Client: The target is a DUF3775 domain-containing protein from Legionellaceae, possibly a single domain of it.

Target sequence: MLNIEPHKIRDILNQIKCFQEKEDEYPKLTCEKDSLYVLSDPWYQSVLNKINTLPPDQQATLVALLYLGHGDFKKSEWTEAFAIAHDQLTNHIGQYLLSQPKVINYIENGLKILGFTN

Starting minibinder: SEKEIRIEIHKLKPQIFDTAITIEELQWVIYGDPPFGYPPPYFNEGYDKEELIEMLKENREKLRELVEKLEALQ

In silico complex, binder last:
């Protein structure tokens, strides 16, 4: 099945949601979401650390779920999506995931496509 | 195909983001204070200032090449 438990994935998504709800309280004056302001946020740093300390295979799973939930791959193409995600891992995957406003929606949709529910 | 273009964009975006952040970290290590936690791990690996400046130049060129590739797909 998945190399990371779905409830652990949902835990990460809930932490992202808490950060995004706090971010929505700030004026959106730039495309970078006031990057200096974001970098000092302890919720942002906590979520970054949680994602970036996952084993690489689990980081690749999160990215592949994003690809699947974004619509770039069908369910039957999961192995391809995972291989691409794993090949493209960097030291800043947490930052990459958190830079996307719809990351929660995409990963949740990816889980749904794979048949995982709460 | 449209799928192949989307896949290539997804391959490029993590690399662009990583390279952009690496440039910011190098600039902070070379010229200023990092915004959080001191410093990125590669700073503690014994690189001297001249080596860090060379890494900065290499990453700037890499970023330019990656952005050009991304723009060519759009």

Consultant: All structures and binding effects here are computed predictions, not measurements.

Client: Is predicted binding better after p.Glu25Ala in the binder, or not?

Consultant: Not. It's worse. Glu25, in the binder's first helix, hydrogen-bonds to target His92, which alanine's side chain cannot do. The variant has no reliable modelled placement, so blaming that bond is an inference.

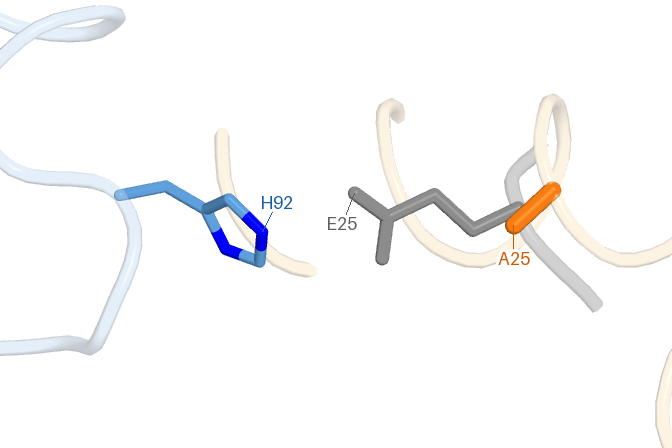
The p.Glu25Ala site beside target His92, with the old side chain gray, the new one orange and target residues blue. These views use one predicted model apiece and draw its polar contacts as dashes; the text goes by what most predictions agree on, which may be fewer bonds.

Client: Does p.Glu25Gln strengthen the binder's hold on the target?

Consultant: No, predicted binding gets weaker, and the placement is again uncertain. Glutamine keeps glutamate's length and can hydrogen-bond, but is neutral, so the negative charge may matter beside target His92.

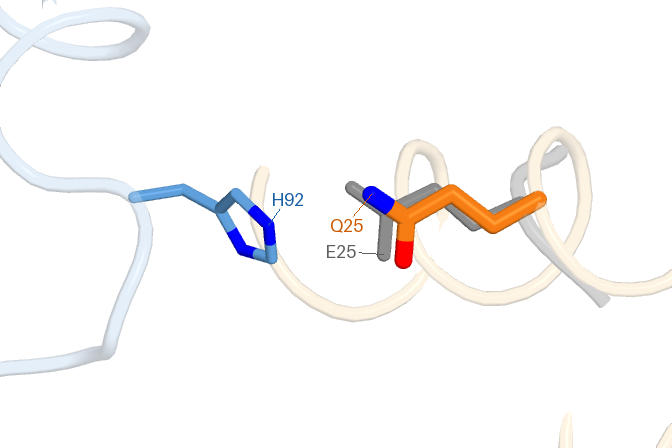
The p.Glu25Gln substitution with target His92.

Client: Is the p.Phe36Tyr version a better binder than the running best?

Consultant: No, they're predicted to be on par, so the starting design stays. Phe36, in a binder loop, rests against target Leu39, Ser40 and Gln45. Tyrosine keeps only Ser40, suggesting that the ring's other contacts contribute little.

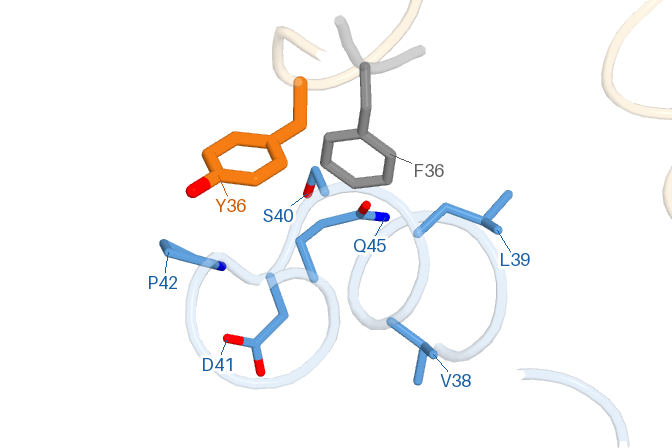
The p.Phe36Tyr substitution near target Leu39, Ser40 and Gln45.

Client: Is the p.His10Leu variant going to bind worse?

Consultant: No, it's predicted to bind far better, and becomes the running best. In the first helix, His10 lies against target Tyr67 and Asp72 and hydrogen-bonds to the latter. Leucine gives up the bond, still touches both and adds target Phe73. A nonpolar side chain probably suits these aromatic neighbours better, even though binder Arg6 stops packing against Asp72 and binder Ile7 against Phe73.

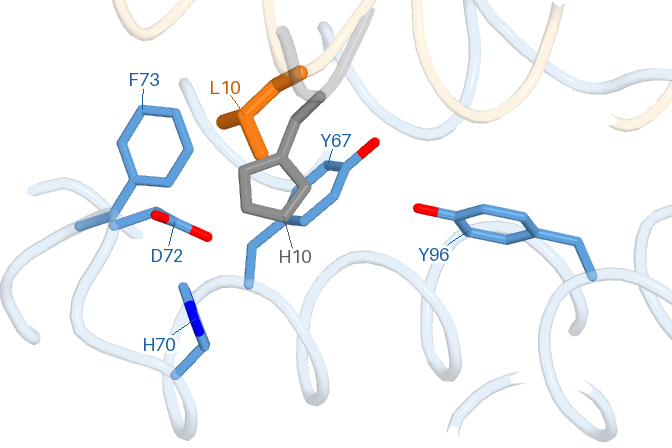
The p.His10Leu substitution among target Tyr67, Asp72 and Phe73.

Client: What is the predicted binding consequence of p.Ile7Val?

Consultant: None. Ile7, a helical turn from Leu10, touches target Ile84. The smaller valine touches both Ile84 and Phe73, so either branched nonpolar residue seems to fit. Isoleucine stays.

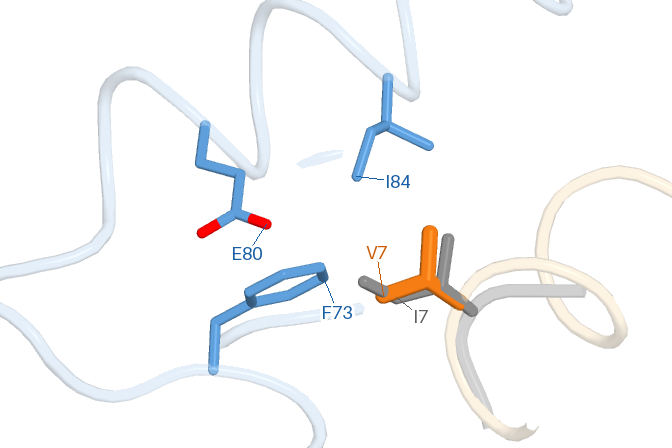
The p.Ile7Val substitution near target Phe73, Glu80 and Ile84.

Client: Is binding better after p.Trp28Tyr?

Consultant: Not better; essentially unchanged in the prediction. Trp28, late in the first helix, covers target Leu36 and Leu39. Tyrosine retains Leu36, while binder Tyr42 picks up target Asn91. A smaller aromatic ring appears adequate, but tryptophan stays.

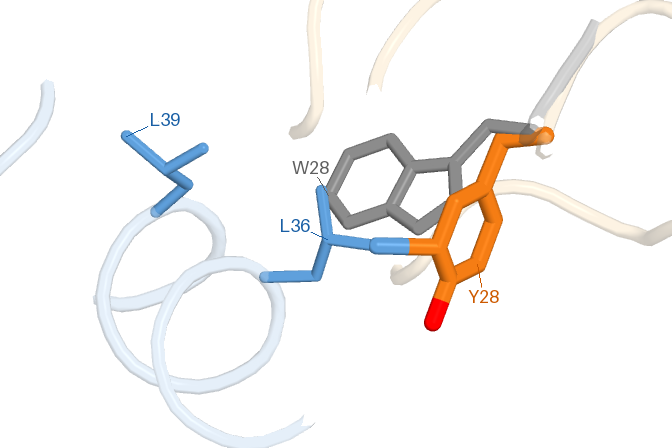
The p.Trp28Tyr substitution with target Leu36 and Leu39.

Client: Does p.Phe36Met strengthen the hold?

Consultant: No, predicted binding stays roughly where it was, and phenylalanine remains. In the running best, Phe36 only grazes target Leu39 and Ser40. Methionine makes no lasting contact, and binder Tyr42 again meets target Asn91. There was probably little to lose at this position.

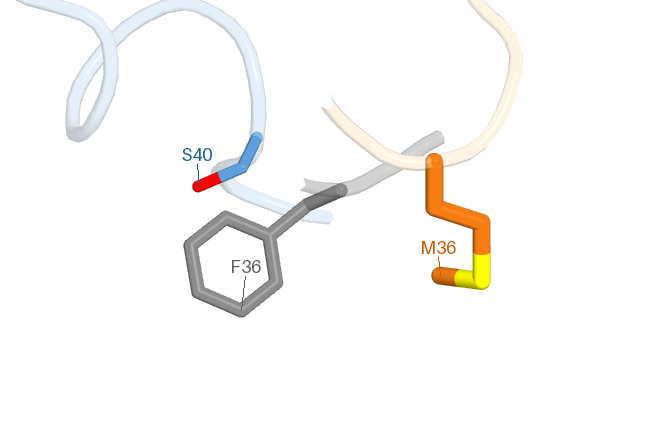
The p.Phe36Met substitution beside target Ser40.

Client: Is the p.Ile21Met version a better binder than the running best?

Consultant: Yes, it's the better binder in the prediction, and is carried forward. Both side chains reach from the first helix to target His92, and with methionine, binder Pro35 gains contact with target Leu36. The flexible, unbranched chain may settle more comfortably against the histidine, though the local contacts don't explain the gain.

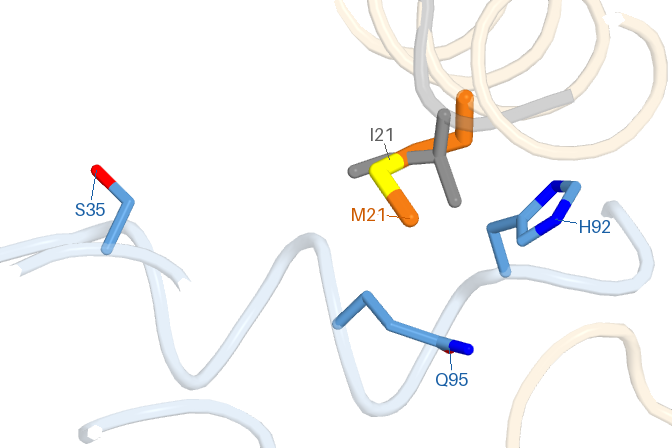
The p.Ile21Met substitution near target Ser35, His92 and Gln95.

Client: Is the p.Glu25Asp variant going to bind worse?

Consultant: Yes, it's expected to. Aspartate keeps the charge and the hydrogen bond to target His92, but no longer nestles against it. Binder Tyr38 also loses its contact with target Leu39 and its bond to target Gln95. Taken with alanine and glutamine, this suggests that position 25 needs both charge and reach.

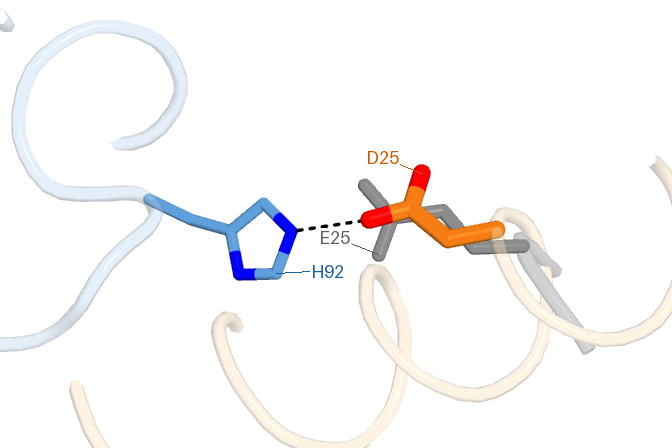
The p.Glu25Asp substitution with target His92.

Client: What does p.Asp18Gln do to predicted binding?

Consultant: Decline, and a large one. Asp18, midway along the first helix, touches target Thr90 and hydrogen-bonds to His92. Glutamine touches and bonds to both, and also bonds to the backbone of Asn91 and His92, while binder Tyr38 loses its bond to target Gln95. Extra contacts need not mean a better fit: the lost charge or the added length could be responsible.

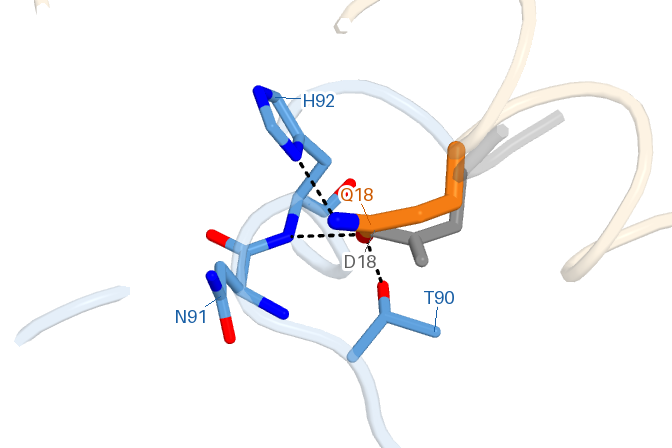
The p.Asp18Gln substitution beside target Thr90, Asn91 and His92.

Client: Is binding better after p.Asp18Glu, or not?

Consultant: Not. It's predicted to be far worse. Glutamate also touches and bonds to target Thr90 and His92, including the latter's backbone. Binder Trp28 gains target Leu36, but Pro35 loses target Leu39 and Tyr38 loses its Gln95 bond. Since the charge is preserved, length is the likelier problem in both variants, perhaps disturbing how the binder sits.

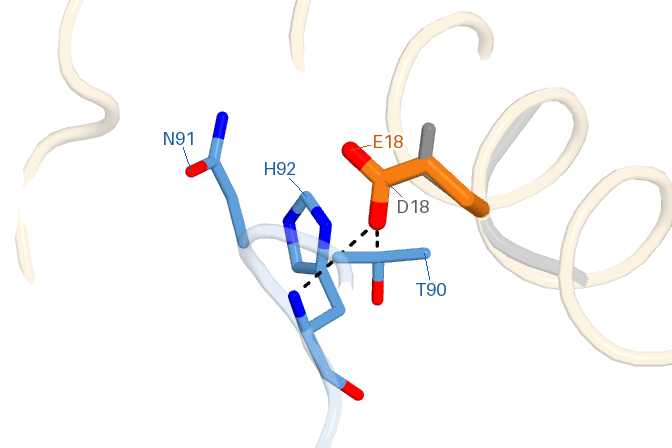
The p.Asp18Glu substitution beside target Thr90, Asn91 and His92.

Client: Does p.Pro35Ala strengthen the hold?

Consultant: No, modelled binding gets weaker. Pro35, in the binder loop, sits against target Leu36 and Leu39, whereas alanine has no stable contact. The binder shifts, with Trp28 leaving target Leu39 and Tyr38 losing its bond to target Gln95. Proline probably supplies both a nonpolar surface and a constraint on the loop's shape.

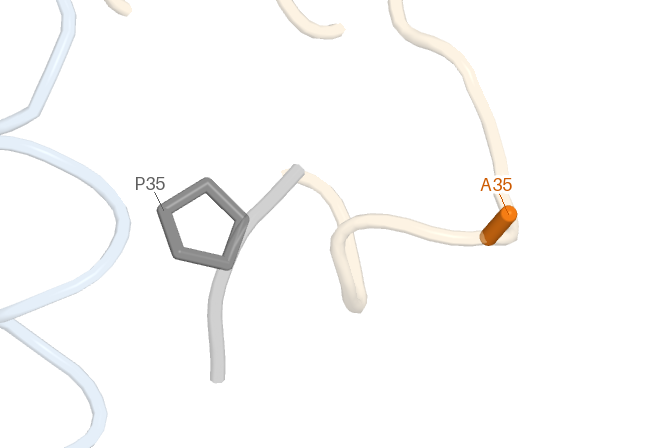
The p.Pro35Ala substitution, with the old binder overlaid on the new pose and no target residue near enough to draw.

Client: Is the p.Pro35Asp version a better binder than the running best?

Consultant: No, it's predicted to be a poorer one. Aspartate also loses target Leu36 and Leu39, and binder Tyr38's bond to target Gln95 disappears. A charge is an unlikely partner for leucines, but alanine's result suggests that losing the proline ring is itself costly.

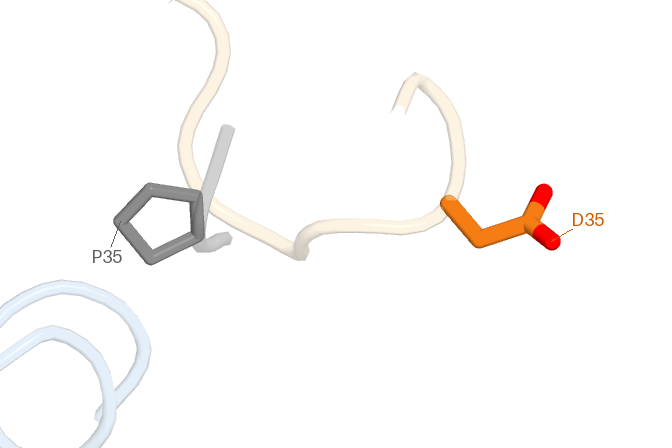
The p.Pro35Asp substitution, with the old binder overlaid on the new pose and no target residue within drawing range.

Client: Is the p.Tyr38Phe variant going to bind worse?

Consultant: Yes, worse by prediction. Tyr38, in the binder loop, leans on target Leu39 and Leu48 and hydrogen-bonds to Gln95. Phenylalanine lacks the hydroxyl and merely brushes Leu39, although binder Phe36 gains target Ser40. The hydroxyl's bond probably holds the ring where it can pack.

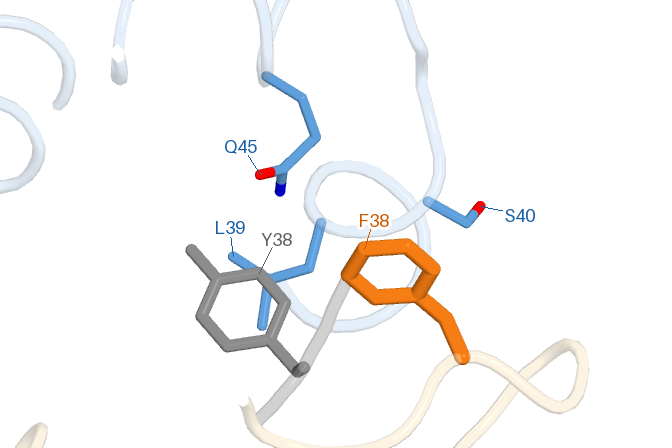
The p.Tyr38Phe substitution near target Leu39, Ser40 and Gln45, with the old binder overlaid on the new pose.

Client: What is the predicted effect of p.Phe36Lys on binding?

Consultant: Improvement. This variant becomes the running best. Phe36 now makes a hydrogen bond involving backbone with target Gln45. Lysine keeps that and adds a similar one with Ser40, which binder Pro35 also comes to touch. No salt bridge appears. With tyrosine and methionine making little difference, lysine may help by letting the loop settle closer.

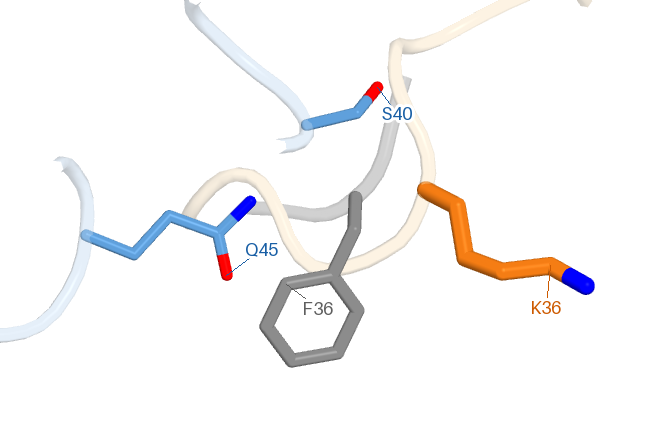
The p.Phe36Lys substitution with target Ser40 and Gln45.

Client: Is binding better after p.Phe17Pro?

Consultant: No, it's far worse in the prediction. Phe17 spreads from the first helix across target His92, Gln95, Tyr96 and Ser99, and proline keeps only Tyr96. Binder Gln15 loses its bond to target Gln88, and Pro35 leaves target Leu39 and Ser40. Proline removes a broad ring and cannot donate a helical backbone hydrogen bond, so lost packing and a distorted helix may both contribute.

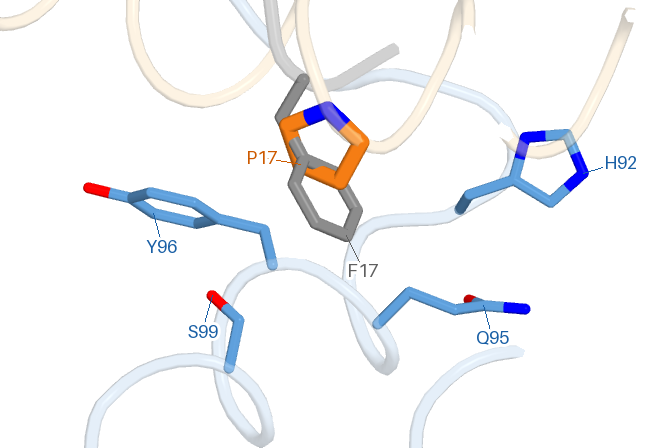
The p.Phe17Pro substitution among target His92, Gln95, Tyr96 and Ser99.

Client: Does p.Trp28Leu strengthen the hold?

Consultant: No, predicted binding weakens. Trp28 rests on target Leu39, while leucine finds no consistent contact. Binder Pro35 loses target Ser40, and Lys36 loses its backbone bonds with target Ser40 and Gln45. Since tyrosine is tolerated, a large aromatic ring may be needed to reach the target and support the loop.

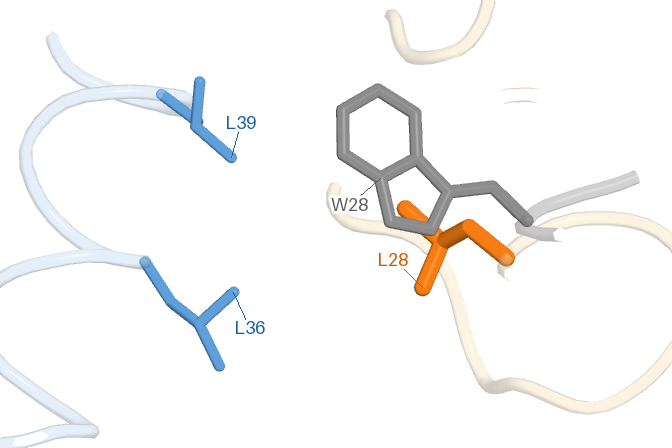
The p.Trp28Leu substitution with target Leu36 and Leu39.

Client: Which design comes out best overall?

Consultant: The one carrying p.His10Leu/p.Ile21Met/p.Phe36Lys. It is predicted to bind far better than the start, with a confidently modelled interface.

Its sequence: SEKEIRIEILKLKPQIFDTAMTIEELQWVIYGDPPKGYPPPYFNEGYDKEELIEMLKENREKLRELVEKLEALQ

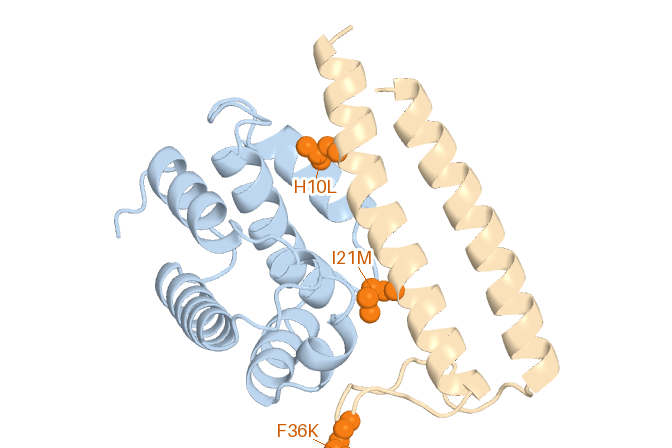
The whole final complex, with the target pale blue, the binder pale orange and the side chains that differ from the start as orange spheres.

Client: What does this target want from a binder?

Consultant: The predictions favor a helix with nonpolar side chains facing target Tyr67, Phe73 and Ile84: leucine at binder position 10, and isoleucine or valine at 7. Around target His92, they favor Phe17's broad ring, a flexible methionine at 21, and acids of the appropriate length, short Asp18 and longer Glu25. Binder Lys3 also forms salt bridges with target Glu77 and Glu80, and Gln15 bonds to target Gln88, though neither position is varied here.

Near target Leu36 and Leu39, they favor an aromatic residue at binder position 28, followed by a loop with Pro35, Lys36 for backbone bonding with target Ser40 and Gln45, and Tyr38 for its hydroxyl's bond to target Gln95. They argue against lengthening Asp18, shortening or neutralizing Glu25, putting proline at 17 or leucine at 28, and giving up Pro35's ring or Tyr38's hydroxyl.